Our target was the shufflon-specific DNA recombinase from Enterobacterales.

Its sequence: MPSPRIRKMSLSRALDKYLKTVSVHKKGHQQEFYRSNVIKRYPIALRNMDEITTVDIATYRDVRLAEINPRTGKPITGNTVRLELALLSSLFNIARVEWGTCRTNPVELVRKPKVSSGRDRRLTSQKKSPFYIPRKKSDVVCHFPSCP

The starting minibinder: SEARAIELIRQMFRLYRENSDEAVKDRLEELLSEAWDALRDVFQGKDREEAIRRLQRILEEIKAIAQ

In silico complex, binder last:
């Protein structure tokens, strides 16, 4: 049978253990440290790993996709969220196999990343524009003539 | 709305992180777990306005405890 009982461990504590015992040996450790700190700022991280469901993970994904990166002023990208989910998936697999702190990996069935929420429209992708300055070169770019 | 719910959660978590009393933090963690469930309801669209009101009530309780 699987483990006789599940040890209770919050996701936040599990991230700390992962950083100290697994991530520290990887080339990507600094990036995983940053991603862990981001995840720990959400209440899902206070929940015991074995109680975290696929719906909780999907909610985290959607919350992150609805946010604006304060450093850039742009929406959090799907790639950023995909990397956060990848870290969580690795963590849940190790916790399930080696630590006995969860029975399943709830990240595996969650779609990654999915349709952006309505908070981020493609206003920044530039397009074009139907507009007023049929720009020359770039049009691309210099299609912003009012820019300095 | 989703943006309002996220902002309420941010305020709650800020108060939680700023508190150093472990007994207070244990109580705040219970409230944050309830807040996560409400946030999930907002994003799933289930009784969204009621879920926002739950978040507001939880934030008021956290403010009272964290003072």
């Amino acid at each position: 049978m699987p483990s006789p009982r599940i040890r209770k461990m919050s996701l936040s504590r599990a991230l700390d253990k992962y950083l100290k015992t697994v991530s520290v040996h990887k080339k990507g450790h600094q990036q995983e440290f940053y991603r862990s700190n981001v995840i720990k700022r959400y209440p899902i991280a206070l929940r015991n790993m074995d109680e975290i469901t696929t719906v909780d993970i999907a909610t985290y994904r959607d919350v992150r996709l609805a946010e604006i990166n304060p450093r850039t002023g742009k929406p959090i990208t799907g790639n950023t969220v995909r990397l956060e989910l990848a870290l969580l998936s690795s963590l849940f697999n190790i916790a399930r196999v080696e630590w006995g702190t969860c029975r399943t990996n709830p990240v595996e069935l969650v779609r990654k990343p999915k349709v952006s929420s309505g908070r981020d429209r493609r206003l920044t992708s530039q397009k074009k524009s139907p507009f007023y300055i049929p720009r020359k070169k770039s049009d691309v770019v210099c299609h912003f003539p009012s820019c300095p | 709305s989703e943006a309002r719910a996220i902002e309420l959660i941010r305020q709650m978590f800020r108060l939680y992180r700023e508190n150093s009393d472990e007994a207070v933090k244990d109580r705040l963690e219970e409230l944050l777990s309830e807040a996560w469930d409400a946030l999930r309801d907002v994003f799933q669209g289930k009784d969204r306005e009621e879920a926002i009101r739950r978040l507001q009530r939880i934030l008021e309780e956290i403010k009272a405890i964290a003072q």

Every structure and effect you will meet came from computer prediction, and none was measured.

## Design 1: R17Q and L39K

We began with two swaps, R17Q and L39K. The binder's R17 had only grazed target R41, while its L39 rested on target V63. With both swaps, the complex was predicted to be far less stable than with the starting binder, our first baseline. No reliable pose emerged. Putting a charge against a hydrophobic valine was a plausible cause, though R17Q may have contributed.

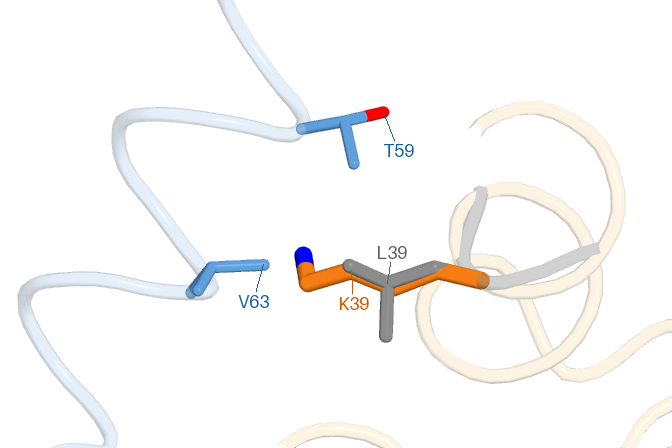
L39K laid onto the earlier pose, with the old side chain gray, the new one orange, and target T59 and V63 blue. Only one of the repeated predictions is pictured each time, with dashes for its possible hydrogen bonds; some don't hold up in repeat predictions, and the text doesn't count them.

## Design 2: F13L and Q44D

Binder F13 had spread across target K40, R41, Y42, P43 and L46, while Q44 brushed target V55. F13L and Q44D rendered the binder far less potent in predicted binding. Leucine reached only target R41 and P43, and aspartate found no lasting partner. Reduced coverage may have hurt, as may the added negative charge.

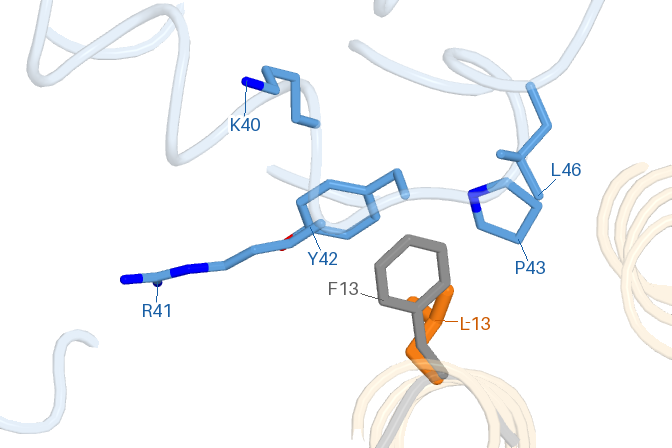
F13L beside target K40, R41, Y42, P43 and L46.

## Design 3: R10E and R40M

Binder R10 had formed a salt bridge with target E67. R40 had formed another with target D56, while lying against V55 and T59 and near the target's positive R47. The R10E, R40M mutant was expected to bind less avidly than the baseline. Methionine still lay against target V55, D56 and T59, but both bridges were gone, and E10 probably repelled target E67.

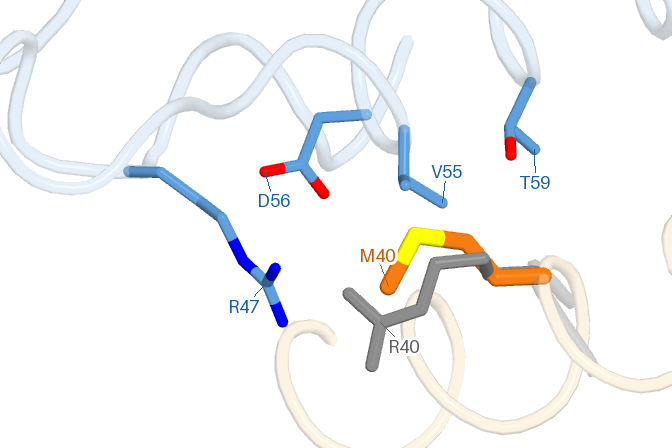
R40M among target R47, V55, D56 and T59.

## Design 4: R10Y and Q44W

Next, R10Y replaced the partner of target E67, and Q44W the glutamine that skimmed target V55. Given these swaps, the modelled complex was far less stable. Tyrosine leaned on target E67, and tryptophan met target V55 and A58 and hydrogen-bonded to T59. However, binder F13 lost target P43 and L46, and binder Y16 also lost L46. The new contacts apparently could not repay those losses and the missing salt bridge.

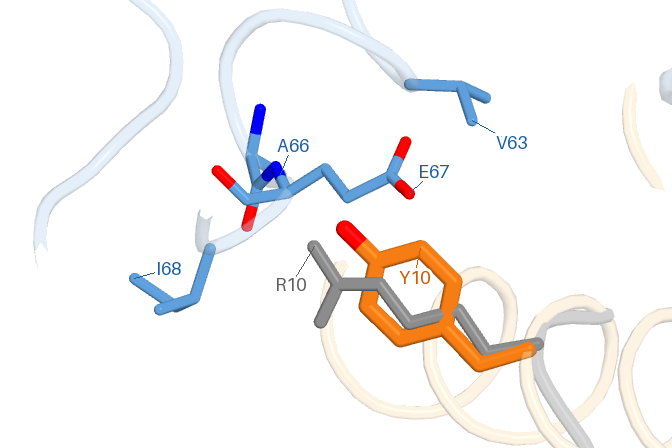
R10Y near target V63, A66 and E67, with the old binder laid onto the new pose.

## Design 5: L32Q and R40N

Binder L32 had sat on target P43 and L46, and R40 had paired with target D56. L32Q and R40N sharply reduced the binder's predicted potency. Glutamine kept leucine's neighbours, while asparagine touched target V55 and hydrogen-bonded to D56 and T59. Binder F43 traded target A66 for T59. A polar amide may have suited the hydrophobic P43 and L46 poorly, though neither swap was tested alone.

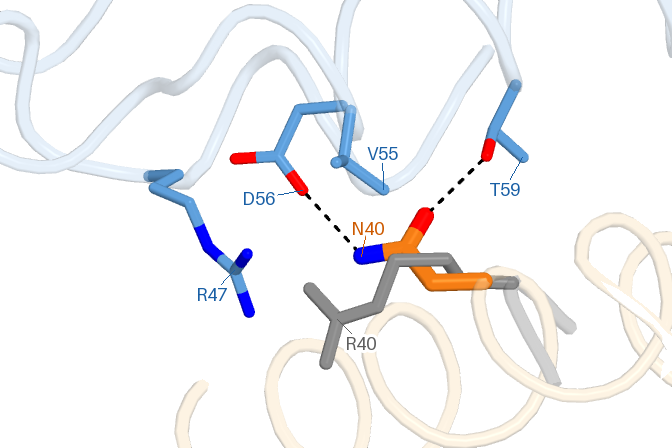
R40N among target R47, V55, D56 and T59.

## Design 6: R40A and R48P

R40A trimmed away the arginine that bridged to target D56 near R47, and R48P changed a third-helix residue with no stable hold on the target. This mutant was predicted to bind more avidly than the baseline, so both swaps were carried forward. Alanine touched just target T59, and proline stayed off the interface. Relief from repulsion by target R47 may have helped. Methionine and asparagine had removed that charge too, but their companion swaps could have masked a benefit. An effect of proline on the binder's shape was also possible.

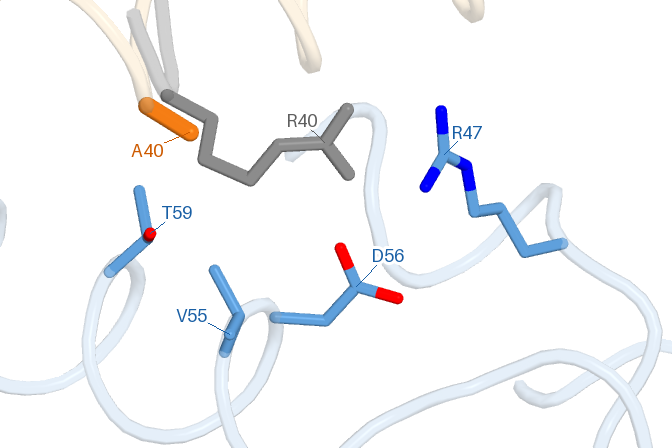
R40A among target R47, V55, D56 and T59.

## Design 7: F43Y and Q44R

In the new baseline, binder F43 nestled against target D62, V63 and A66, and Q44 hardly reached target V55. Once the binder acquired F43Y and Q44R, the predicted complex was much less stable. The binder shifted, tyrosine retained only target D62, and arginine still just grazed target V55. Perhaps the site could not accommodate the ring's added hydroxyl.

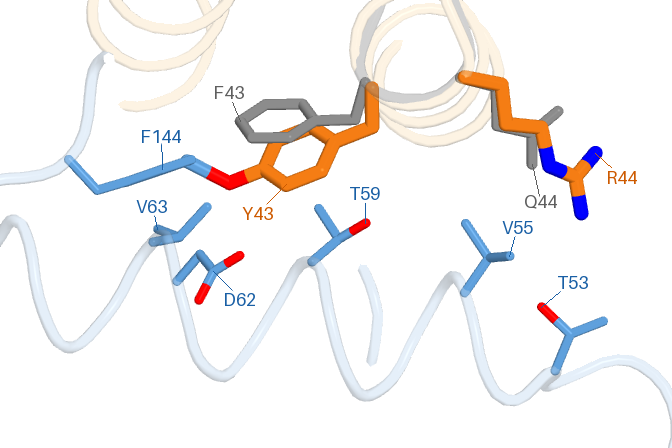
F43Y and Q44R near target V55, T59, D62 and V63, with the old binder laid onto the new pose.

## Design 8: E29Y and F43L

Binder E29 had made glancing contact with target L46, while F43 covered target D62, V63 and A66. E29Y and F43L left the binder far less potent in the prediction. Tyrosine pressed against target L46 and hydrogen-bonded to its backbone, but the pose moved and leucine met only target T59. Losing the phenyl ring probably outweighed whatever tyrosine added.

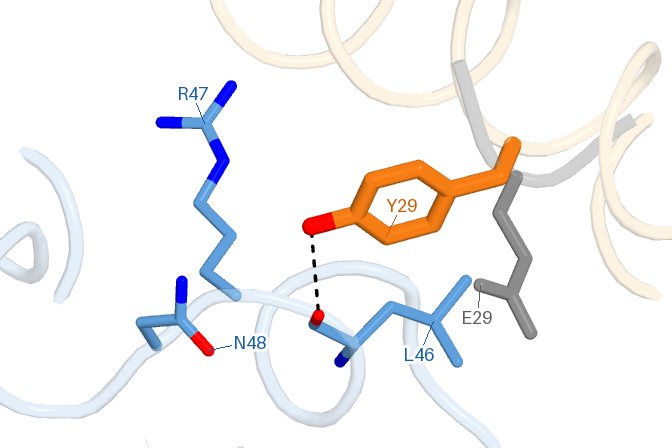
E29Y beside target L46, R47 and N48.

## Design 9: Y16F and D37N

Binder Y16 had rested on target L46, and D37 had formed a salt bridge with target R47, close to the target's negative D56. The Y16F, D37N mutant was expected to bind about as well as the baseline, which we kept. Phenylalanine held on to target L46, suggesting the hydroxyl was dispensable. Asparagine hydrogen-bonded to target R47, so lost attraction and relieved repulsion may have cancelled.

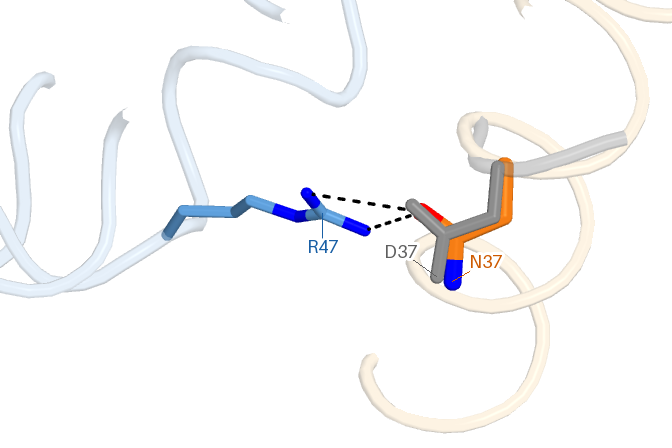
D37N beside target R47.

## Design 10: Y16M and W36K

Binder W36 had spanned target P43, I44, R47, T59 and Y60 and hydrogen-bonded to D56, while Y16 touched target L46. With Y16M and W36K, the computed stability of the complex fell steeply. The binder could not be placed with confidence, so there were no contacts to read. One possibility was the cost of burying lysine's charge where the large ring had been.

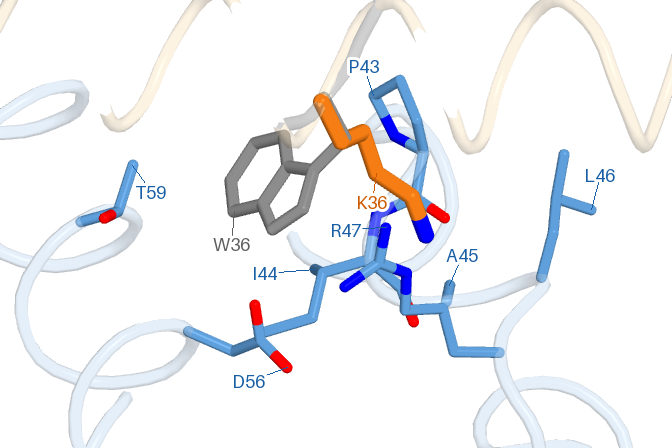
W36K laid onto the earlier pose, near target P43, I44, R47, D56 and T59.

## Design 11: L32G and W36S

L32G removed the side chain covering target P43 and L46, and W36S replaced that same wide-reaching tryptophan. Together they left predicted potency about unchanged, and the baseline stayed. Glycine scarcely reached its old neighbours, but serine hydrogen-bonded to the backbone of target P43 and touched R47. Binder A35 and L39 also closed onto target P43. The small residues may have let the helix settle nearer, making up for the lost bulk.

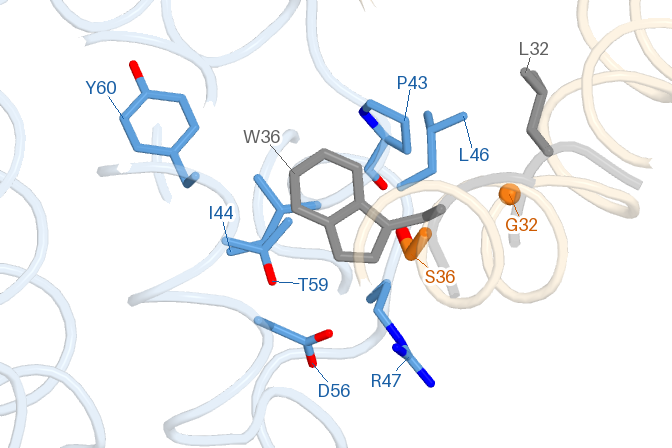
W36S and L32G near target P43, I44, L46, R47 and D56.

## Design 12: L32H and F43L

L32H changed the leucine on target P43 and L46, and F43L the ring on target D62, V63 and A66. The mutant was predicted to bind far less avidly than the baseline. Histidine kept only target P43, and leucine met target T59 and D62. Binder I6, I9 and F13 also lost contacts, suggesting that the disturbance spread to the first helix.

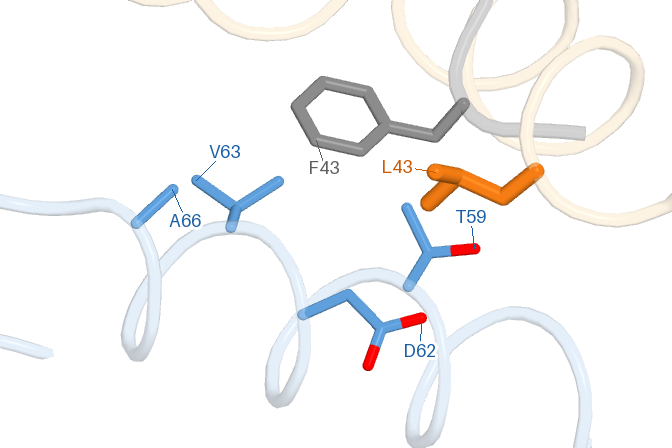
F43L beside target T59, D62, V63 and A66.

## Design 13: R17H and F43L

Here F43L, replacing the same ring, was paired with R17H, at a position that had just reached target R41. With these swaps, the modelled complex was far less stable. Histidine made no persistent contact, and leucine touched only target T59. Across different companion swaps, leucine had consistently missed target V63 and A66, which made it the likely cause.

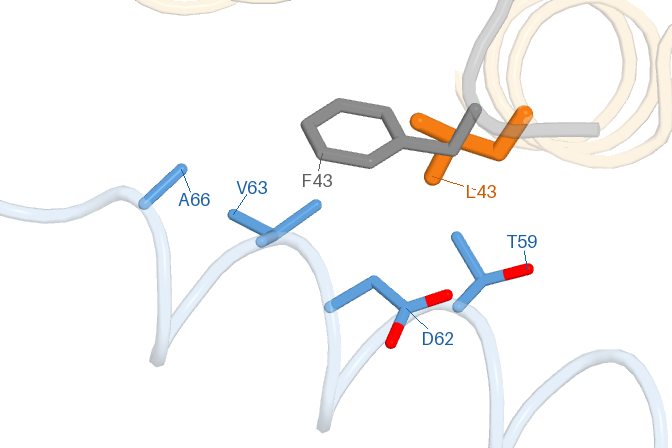
F43L with target T59, D62, V63 and A66.

## Design 14: I6T and F43Y

In the baseline, binder I6 lay against target V63, A66 and E67, sharing the first two with binder F43. I6T and F43Y made the binder much less potent in predicted binding. Threonine only brushed target V63, and tyrosine kept target D62 and V63 but lost A66. Both swaps brought hydroxyls to a hydrophobic patch, probably a poor match.

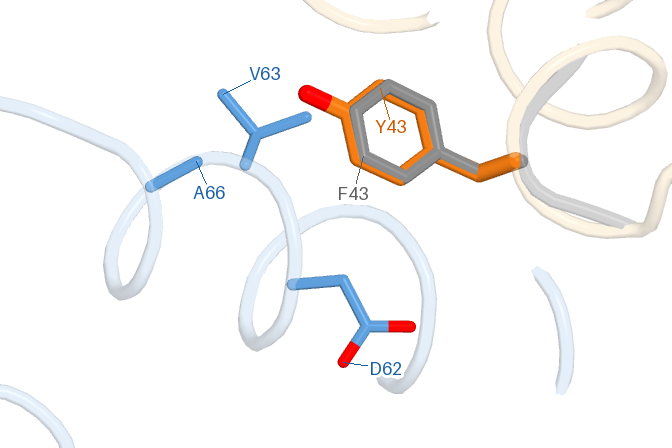
F43Y near target D62, V63 and A66, with the old binder laid onto the new pose.

## Design 15: F13M and S33L

Binder F13 had covered target R41, Y42, P43 and L46 in the baseline, and S33 had hydrogen-bonded to target R47. The F13M, S33L mutant was expected to bind more avidly, and it became the baseline. Methionine retained target R41, Y42 and P43, leucine settled on target L46 and R47, and binder E29 gained contact with L46. The added packing may have outweighed serine's hydrogen bonds. Methionine also kept target Y42, which F13L had lost, but neither swap could be credited alone.

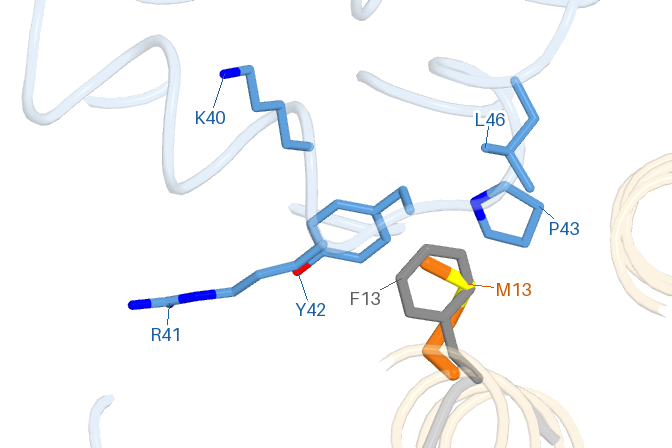
F13M beside target K40, R41, Y42, P43 and L46.

## Design 16: L32D and W36M

Binder L32 still sat on target P43 and L46, and W36 now spanned target P43, I44, D56, T59 and Y60. After L32D and W36M, the complex was predicted to be far less stable. No dependable pose was found. A carboxylate facing hydrophobic residues seemed a likely cause, perhaps compounded by losing tryptophan's hydrogen bond.

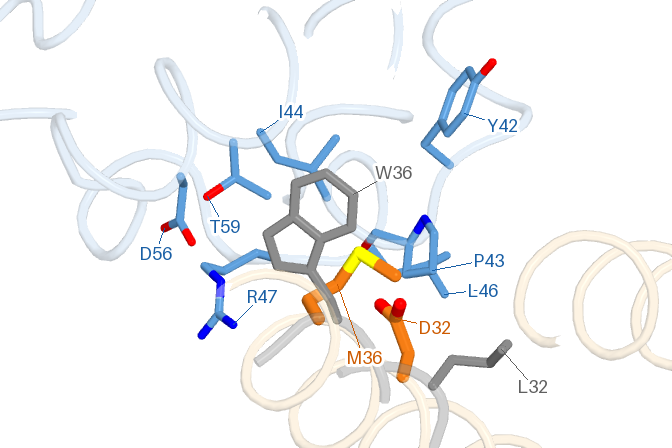
W36M and L32D laid onto the earlier pose, near target P43, I44, L46 and D56.

## Design 17: R10I and W36L

Binder R10 had paired with target E67, and W36 had combined broad packing with a hydrogen bond to target D56. R10I and W36L lowered the binder's predicted potency. Isoleucine found no steady partner, and leucine touched only target P43 and I44. The lost salt bridge and the smaller footprint could each have contributed.

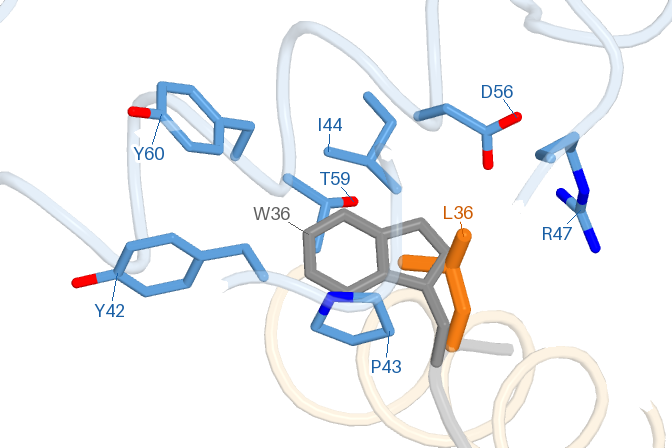
W36L near target P43, I44, D56, T59 and Y60.

## What the target wanted

The best design carried F13M, S33L, R40A and R48P. It had a confidently modelled interface and was predicted to bind far better than the start.

Its sequence: SEARAIELIRQMMRLYRENSDEAVKDRLEELLLEAWDALADVFQGKDPEEAIRRLQRILEEIKAIAQ

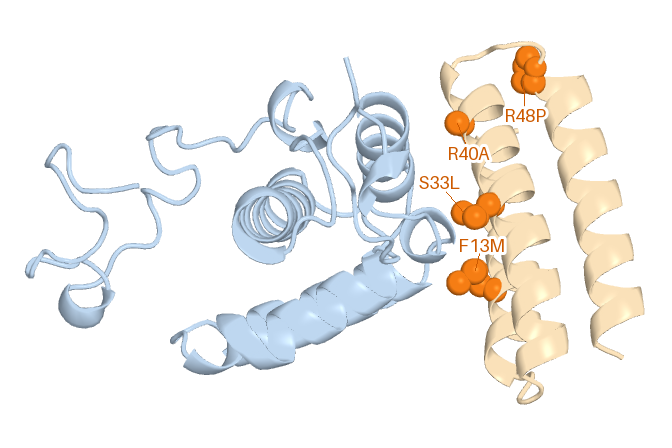
The final complex, with the target pale blue, the binder pale orange, and side chains that differ from the start as orange spheres.

So what can we take away? With the caution that swaps always came in pairs, the predictions favored nonpolar cover on two target patches. Around target V63 and A66, that meant binder I6, L39 and especially F43, where every design with leucine or tyrosine fared far worse. Around target P43 and L46, it meant binder I9, M13, L32, L33 and an aromatic ring at 16. Binder W36 lay between the patches, and its replacement was tolerated only as serine alongside glycine at 32.

The predictions also favored keeping binder R10 opposite target E67, a salt-bridging or hydrogen-bonding residue at 37 for target R47, and a small alanine at 40, accompanied by proline at 48. They disfavored designs that put charged or polar side chains on the hydrophobic patches from binder positions 6, 32 or 39, or that gained contacts at the edge while giving up those at the center.